The target is NH(3)-dependent NAD(+) synthetase (nadE) from Coprothermobacter proteolyticus.

Target sequence: MNTAMEETQRIEQFLRKALVSERKHGYLIGVSGGLDSAVVLKLLVQAVGKENVLGLILPDRDTEKKSTTLARSLLEQEKVPYKVISMTPLLRHLGVYKDMPLFLLPTRGLKESIVRRFYNDYTKKLNKPVFFAQWEEPPTQLPYFYEGIAYYRIKHRVRMATLYYYAEKNDYLLVGCTNLSERLIGFYVKYGDDVCDVAPIAHLYKTEVRQLSEYLSVPEDIRNRPPSPDLIPGITDEYSLGINYETLDQILAGLEEGKTAEDLKQLFPADIVELVINQVKFTQKLEGKPYMLKRA

Starting nanobody, numbered sequentially along the chain: DVQLVESGGGLVQPGGSLRLSCAASGRTFSEYAVGWFRQAPGKEREFIGAISYSGDSIYYAVSEKGRFTISRDNSKNTLYLQMNSLRPEDTAVYYCAAEPGWYDLEDSSEYDYWGQGTLVTVSS

Predicted structure:
Amino acid sequence: MNTAMEETQRIEQFLRKALVSERKHGYLIGVSGGLDSAVVLKLLVQAVGKENVLGLILPDRDTEKKSTTLARSLLEQEKVPYKVISMTPLLRHLGVYKDMPLFLLPTRGLKESIVRRFYNDYTKKLNKPVFFAQWEEPPTQLPYFYEGIAYYRIKHRVRMATLYYYAEKNDYLLVGCTNLSERLIGFYVKYGDDVCDVAPIAHLYKTEVRQLSEYLSVPEDIRNRPPSPDLIPGITDEYSLGINYETLDQILAGLEEGKTAEDLKQLFPADIVELVINQVKFTQKLEGKPYMLKRA
Amino acid sequence: DVQLVESGGGLVQPGGSLRLSCAASGRTFSEYAVGWFRQAPGKEREFIGAISYSGDSIYYAVSEKGRFTISRDNSKNTLYLQMNSLRPEDTAVYYCAAEPGWYDLEDSSEYDYWGQGTLVTVSS
Repeated sequence: MNTAMEETQRIEQFLRKALVSERKHGYLIGVSGGLDSAVVLKLLVQAVGKENVLGLILPDRDTEKKSTTLARSLLEQEKVPYKVISMTPLLRHLGVYKDMPLFLLPTRGLKESIVRRFYNDYTKKLNKPVFFAQWEEPPTQLPYFYEGIAYYRIKHRVRMATLYYYAEKNDYLLVGCTNLSERLIGFYVKYGDDVCDVAPIAHLYKTEVRQLSEYLSVPEDIRNRPPSPDLIPGITDEYSLGINYETLDQILAGLEEGKTAEDLKQLFPADIVELVINQVKFTQKLEGKPYMLKRA
Repeated sequence: DVQLVESGGGLVQPGGSLRLSCAASGRTFSEYAVGWFRQAPGKEREFIGAISYSGDSIYYAVSEKGRFTISRDNSKNTLYLQMNSLRPEDTAVYYCAAEPGWYDLEDSSEYDYWGQGTLVTVSS
């Protein structure tokens, strides 16, 4: 990564150029209360002005209250117009909440405890963290395995549909907040949070986004939060991955520099290195295109 | 929007019974969980219990030892709190409140809509 100042200037020019190229009036952004969307929001305001940015906060039943509070506070601080739109009625109408019987558990603490028990059981039975198991091996007969996958993925897809609806109503481009770490290991939902018109931090590792957040003066309470998709009670990014971002990004950066698996296993546990390398290879298959026949 | 109106409060002697009502307007029974809270003078608001938007699930605070029963009347969009074996410690303003999901029923900050409250006094 260039210096934070140079990288900020680069991204700002990219954002301005995209508006001109696409003949659009501004940017729509989903603000989650997490680090990546906060960094992108700051970049947008600096690039095109707060009056040309519209924020959406899209909580559902399982969204941590703190996430919505932080997202709202940031948008107010930046003086960016925004709307809060609950996804809960739409997800309930689709039947999503009945597929995962979390509604039988009366408190967040109970929901988190049960979810973590299922994740721990899956990790033991699949002999790897749940995130990696869902991509590499056929599922075993585990209760709620496919329901859990559908549960969290549909939330991203409903959010994507809502984001594009508001972008089109305003003749705005949709900006995405996916970073390079997430892209390389497939830590996103296909046809969900990976879909956008402009992706200004897709070239930066998570740890580089953190560095940029300090330069951009993102509030410390956002910068210090554990990364979380905030879709299932009790599950952070690093809990699902079984790896912290510092370690993940060092392995990914080592691969970018041409280090071999053997080189990396001298620095990191061999099983972790193999999981990451295999996942990077697998992620190359997560193209957003349907299989198509060539014209004869 | 949702509006909630409690009724049925009043003065009752220790050991007596009282039934509170919560009349809902709007879409509360089809979209929101509805809960009962109370607040005694000088104390924090206390969760009593809640019923799901479908009516299929009812949850009571652990501190409620079976003296209170939550029920509903679907034809009238009304929630009830039946209180039996009342004690002076039950003296409080009782509120019904609506929460958009079955997420964290005991956390009053999760409830978007509140009634004005109805006073229950248990005194000899």

Every structure and every change in binding described here comes from computation, and none has been measured.

## Mutant 1

Q: The starting binder has no reliable pose, so its contacts are unknown. What follows from p.Ala33Thr in CDR1 together with p.Ile58Thr in CDR2?

A: Predicted affinity rises sharply, and both substitutions are kept. A pose emerges, yet neither threonine steadily touches the target. Their small polar side chains may help shape the loops, but contacts do not explain the gain, and neither can be credited alone.

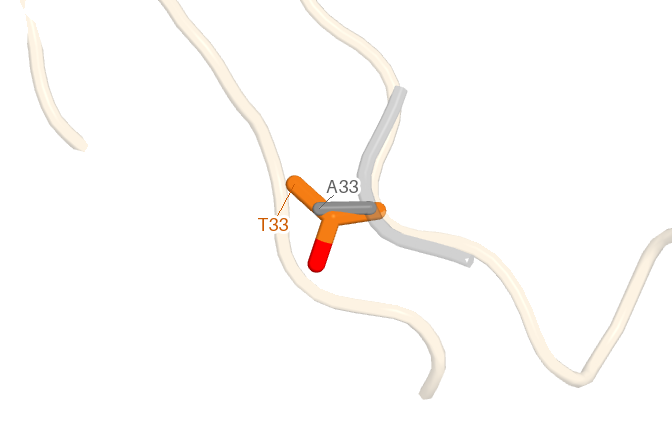
The p.Ala33Thr site, old binder laid onto the new pose, with the old side chain gray, the new one orange and no target residue (otherwise blue) near enough to draw. In every panel, a dashed line is a polar contact in that particular model; the text follows the consensus of the predictions, so the two can differ.

## Mutant 2

Q: Binder residues Thr33 and Tyr59 (CDR2) make no lasting target contact. What do p.Thr33Ala and p.Tyr59Asn do?

A: The mutant is predicted to bind far worse than mutant 1 and is dropped. It has no dependable pose. Losing the threonine hydroxyl, the aromatic ring or both may unsettle the loops.

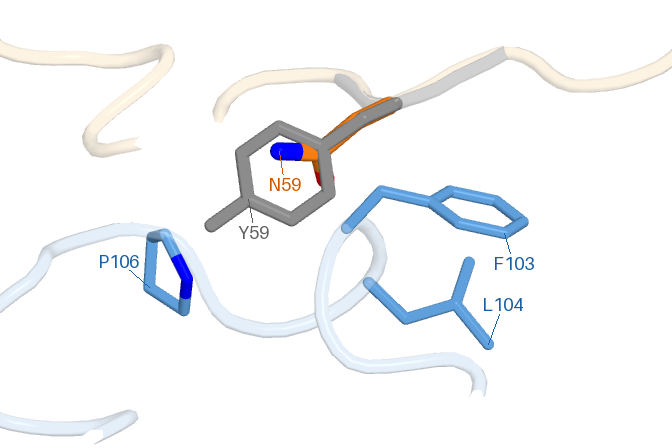
The p.Tyr59Asn site, old binder overlaid on the new pose, with target Phe103, Leu104 and Pro106.

## Mutant 3

Q: Tyr53 in the binder's CDR2 rests against target Arg72 and Glu76. What if p.Tyr53Trp accompanies p.Thr33Ala, at the noncontacting CDR1 site?

A: The pair is expected to hurt badly, so mutant 1 stays. The binder can no longer be placed with confidence. Tryptophan may be too bulky here, but the return to Ala33 could equally be responsible.

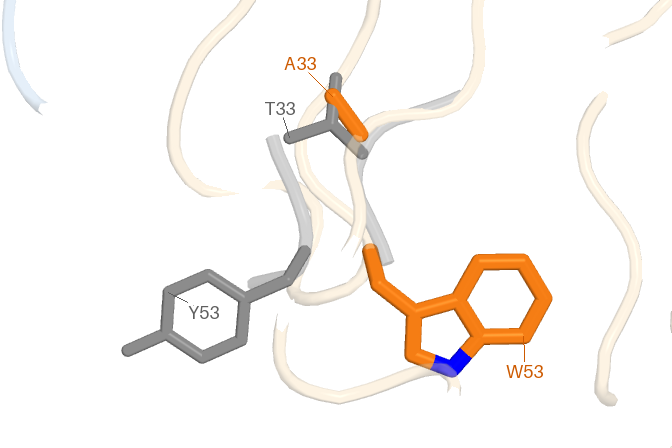
The p.Tyr53Trp and p.Thr33Ala sites, old binder overlaid on the new pose, with no target residue in range.

## Mutant 4

Q: Binder Ser57 in CDR2 only grazes target Lys79. How does p.Ser57Ile fare, again with p.Thr33Ala?

A: Predicted affinity falls steeply, and neither substitution is kept. No clear pose remains. Isoleucine may suit this polar edge poorly, although three losses sharing p.Thr33Ala also cast suspicion on position 33.

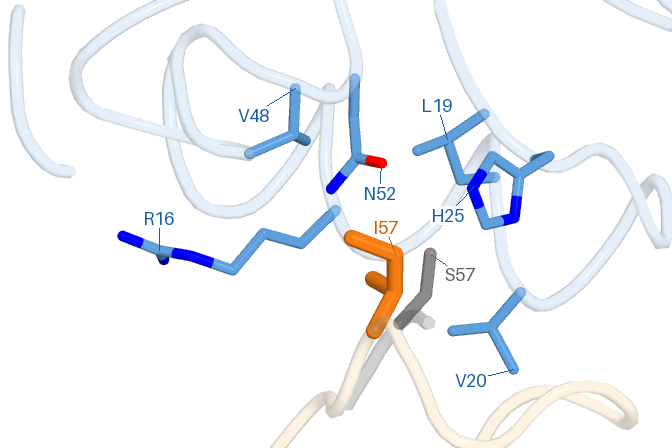
The p.Ser57Ile site, old binder overlaid on the new pose, with target Arg16, Leu19, Val20, His25, Val48 and Asn52.

## Mutant 5

Q: Binder Thr33 has no regular partner on the target. What does p.Thr33Ser do alone?

A: Predicted binding is about the same, and mutant 1 remains the best design so far. Serine makes no steady contact either. It keeps threonine's hydroxyl and lacks its methyl group, which suggests that the methyl is dispensable.

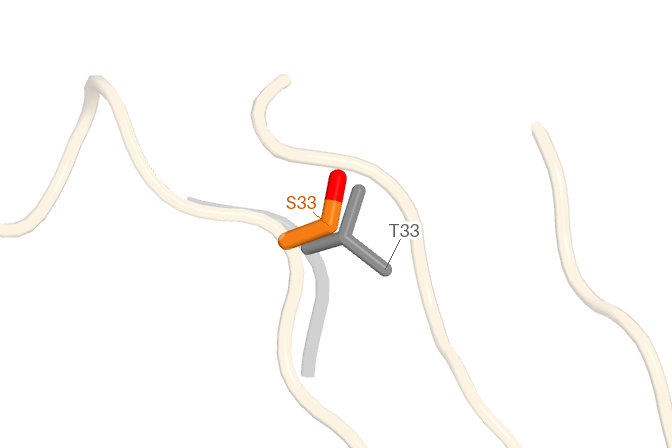
The p.Thr33Ser site, with no target residue close enough to draw.

## Mutant 6

Q: Neither Thr33 nor CDR3's Asp112 holds a contact with the target. What happens with p.Thr33Ala and p.Asp112Glu?

A: This mutant is predicted to bind better and becomes the best design so far. Neither new residue steadily touches the target, so any explanation is indirect. Glutamate carries the same charge one methylene farther out and may support CDR3 in a way that makes the hydroxyl at position 33 unnecessary. Ala33 is evidently tolerated in this setting.

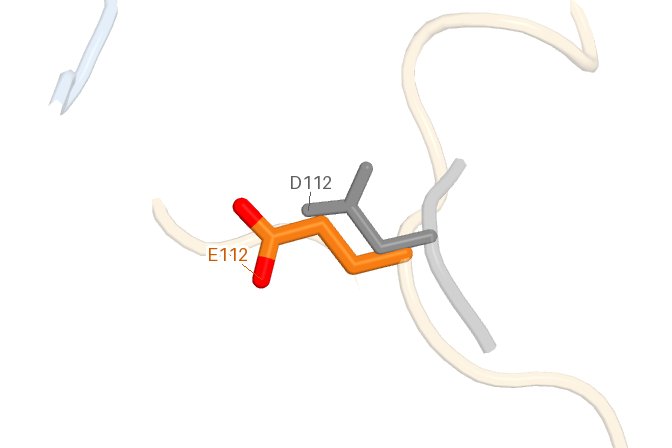
The p.Asp112Glu site, with no target residue in range.

## Mutant 7

Q: Binder Asp56 in CDR2 lies near target Glu76, another negative charge, while binder Glu112 has no steady contact. What is the effect of p.Asp56His with p.Glu112Asp?

A: Predicted affinity falls far below that of mutant 6, which is retained. The pose becomes uncertain. Histidine should ease the repulsion, but its bulk or the shorter side chain at 112 may outweigh that relief.

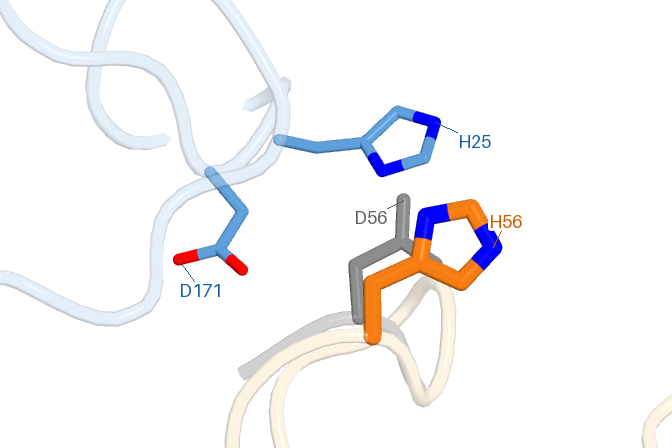
The p.Asp56His site, old binder overlaid on the new pose, with target His25 and Asp171.

## Mutant 8

Q: Binder Tyr59 and Glu112 both lack stable target contacts. How do p.Tyr59Asp and p.Glu112Asp fare?

A: They are expected to hurt greatly and are discarded. No trustworthy pose is found. Another acid in CDR2 could be unwelcome near target Glu76, but its effect cannot be separated from the reversion at 112.

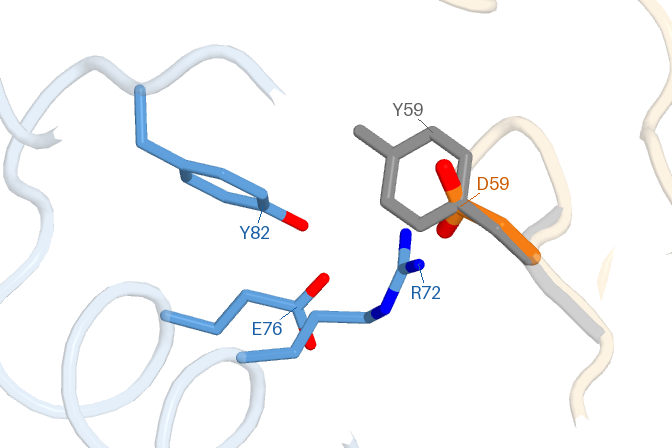
The p.Tyr59Asp site, old binder overlaid on the new pose, with target Arg72, Glu76 and Tyr82.

## Mutant 9

Q: Like Glu112, Tyr32 in the binder's CDR1 has no consistent target partner. What comes of p.Tyr32Asp plus p.Glu112Asp?

A: The result is predicted to bind much worse, leaving mutant 6 in place. Its position on the target is unresolved. The ring may brace CDR1 from within, or the loss may stem from Asp112.

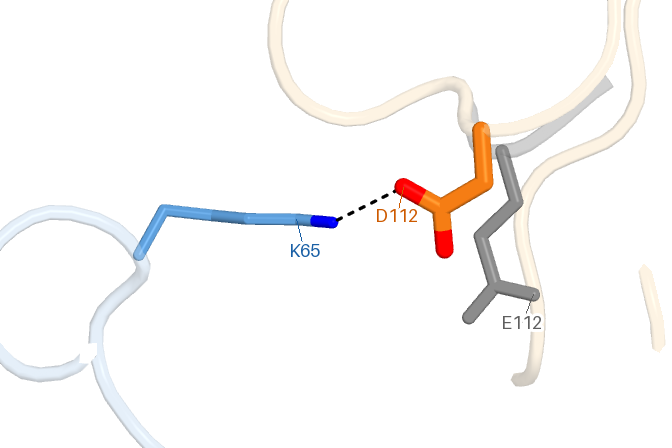
The p.Glu112Asp site, old binder overlaid on the new pose, with target Lys65.

## Mutant 10

Q: Binder Ser57 now brushes target Glu76 and Lys79. What if p.Ser57Glu is paired with p.Glu112Asp?

A: Predicted affinity falls heavily, and the pair is set aside. There is no reliable pose to inspect. A glutamate at 57 might attract Lys79 but repel Glu76, and the reversion again clouds the cause.

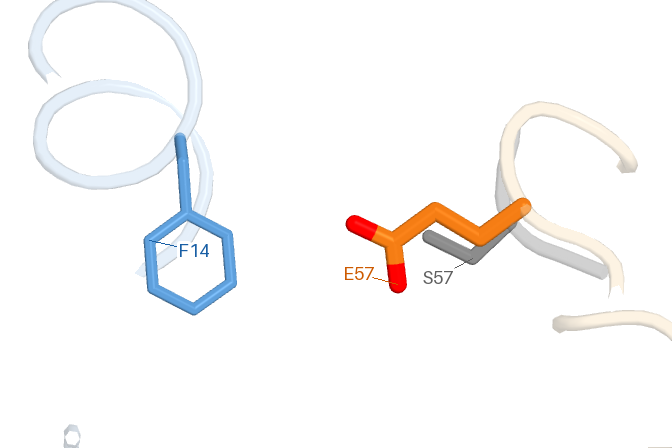
The p.Ser57Glu site, old binder overlaid on the new pose, with target Phe14.

## Mutant 11

Q: Binder Ala33 and Glu112 form no persistent target contacts. What do p.Ala33Gly and p.Glu112Asp bring?

A: This mutant is predicted to bind far worse, so mutant 6 stands. Confidence in the pose is lost. Glycine may loosen CDR1, but there is a wider pattern: every design with Asp112 and no hydroxyl at 33 lacks a reliable pose. That shared background may explain these losses, so the accompanying substitutions are hard to judge.

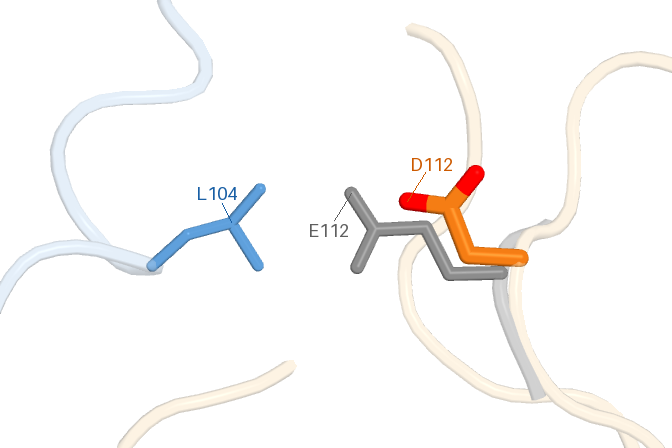
The p.Glu112Asp site, old binder overlaid on the new pose, with target Leu104.

## Mutant 12

Q: Binder Arg27 (CDR1) and Glu99 (CDR3) are charged residues without steady target contacts. What happens with p.Arg27Phe and p.Glu99Gln?

A: Predicted affinity rises, making this the best design so far. Neither Phe27 nor Gln99 gains a lasting contact, so the interface offers no direct explanation. The ring might improve packing within CDR1, or the amide might relieve an awkward charge at the base of CDR3.

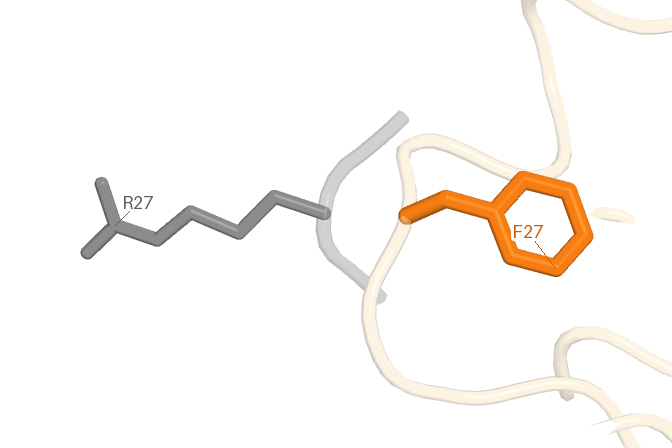
The p.Arg27Phe site, old binder overlaid on the new pose, with no target residue in range.

## Mutant 13

Q: Binder Asp56 still sits near target Glu76. In CDR3, Pro100 lies against target Val84, and its backbone hydrogen-bonds to target Arg72. What do p.Asp56Gly and p.Pro100Glu do?

A: Predicted affinity is essentially unchanged, and mutant 12 stays. Gly56 just brushes Glu76. Glu100 forms a salt bridge with Arg72, packs against Val84 and shares a backbone hydrogen bond with it. Elsewhere, hydrogen bonds are lost between the backbone of binder Glu31 and Arg72, and between binder Tyr103 and target Asn170. Gains and losses plausibly cancel.

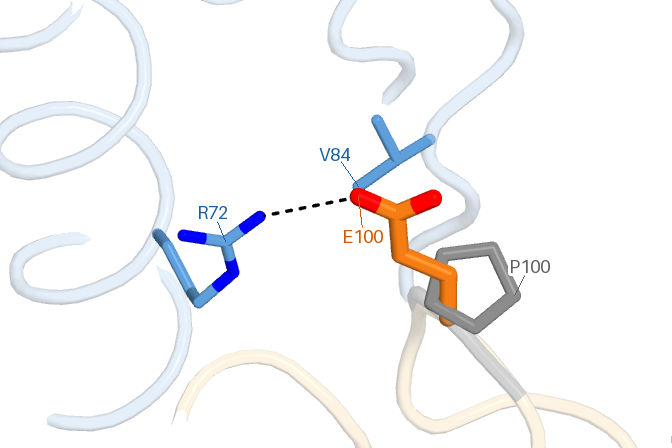
The p.Pro100Glu site, with target Arg72 and Val84.

## Mutant 14

Q: Binder Thr28 (CDR1) and Tyr111 (CDR3) have no stable contacts, while Asp56 neighbors target Glu76. How do p.Thr28Asn, p.Asp56Gly and p.Tyr111Phe fare together?

A: They are expected to make little difference and are not kept. Asn28 grazes target Lys65, the Gly56 backbone hydrogen-bonds to Glu76, and Phe111 finds no steady partner. The bond from binder Tyr103 to target Asn170 is lost again, perhaps offsetting the removal of the repulsive charge.

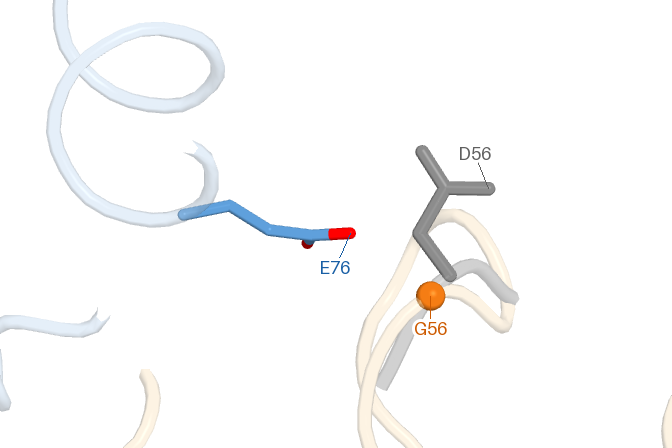
The p.Asp56Gly site, with target Glu76.

## Mutant 15

Q: With binder Asp56 close to the like charge of target Glu76, what does p.Asp56Gly do alone?

A: It is expected to help and is kept. Gly56 touches Glu76 only lightly, so the gain over mutant 12 probably comes from removing repulsion without adding bulk. Binder Tyr103 retains its bond to target Asn170. This suggests that the other substitutions in mutants 13 and 14 masked the benefit.

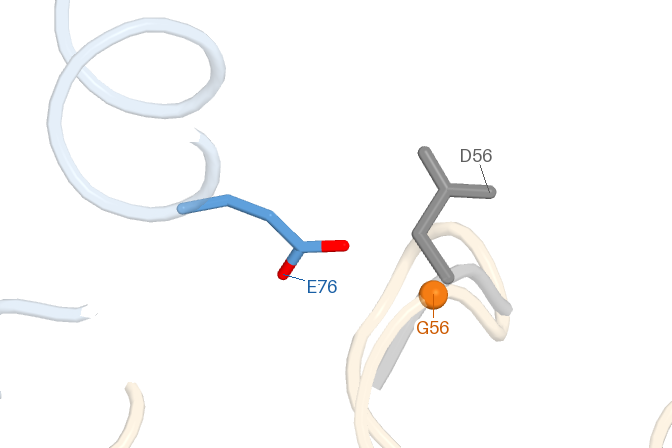
The single substitution p.Asp56Gly, beside target Glu76.

## What the predictions favor

Mutant 15 is the best design overall, carrying p.Arg27Phe, p.Asp56Gly, p.Ile58Thr, p.Glu99Gln and p.Asp112Glu. It is predicted to bind far better than the start, with moderate confidence in the modelled interface.

Final sequence: DVQLVESGGGLVQPGGSLRLSCAASGFTFSEYAVGWFRQAPGKEREFIGAISYSGGSTYYAVSEKGRFTISRDNSKNTLYLQMNSLRPEDTAVYYCAAQPGWYDLEDSSEYEYWGQGTLVTVSS

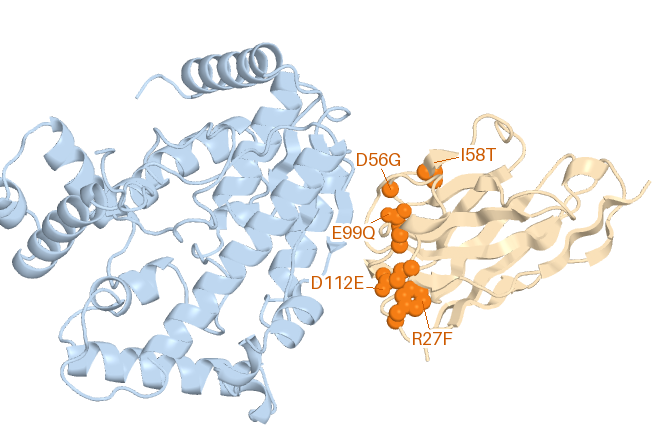
The final complex, target pale blue and binder pale orange, with side chains that differ from the start as orange spheres.

In CDR2, the predictions favor neutral hydrogen-bond donors around target Glu76, supplied by binder Ser52 and Ser54. Binder Tyr53 lays its ring against target Arg72 and Glu76 and hydrogen-bonds to the backbone of target Ser73.

In CDR3, they favor rings that pack and a backbone placed for hydrogen bonding. Binder Pro100 rests on target Val84 and bonds through its backbone to target Arg72. Binder Trp102 packs against target Tyr82 and pairs backbones with it, while binder Tyr103 lies on target Leu54 and Lys83 and bonds to target Asn170. Acids suit the target's lysines: binder Glu31 forms a salt bridge with Lys65, and binder Glu110 with Lys83. Most of these binder positions are never varied, so their preferences are inferred from the model.

Away from the contacts, every reliably posed design has either Glu112 or a small hydroxyl side chain at binder position 33. The predictions argue against giving up both, against an acid at binder position 56 beside target Glu76, and against counting on a new salt bridge when existing hydrogen bonds are lost along with it.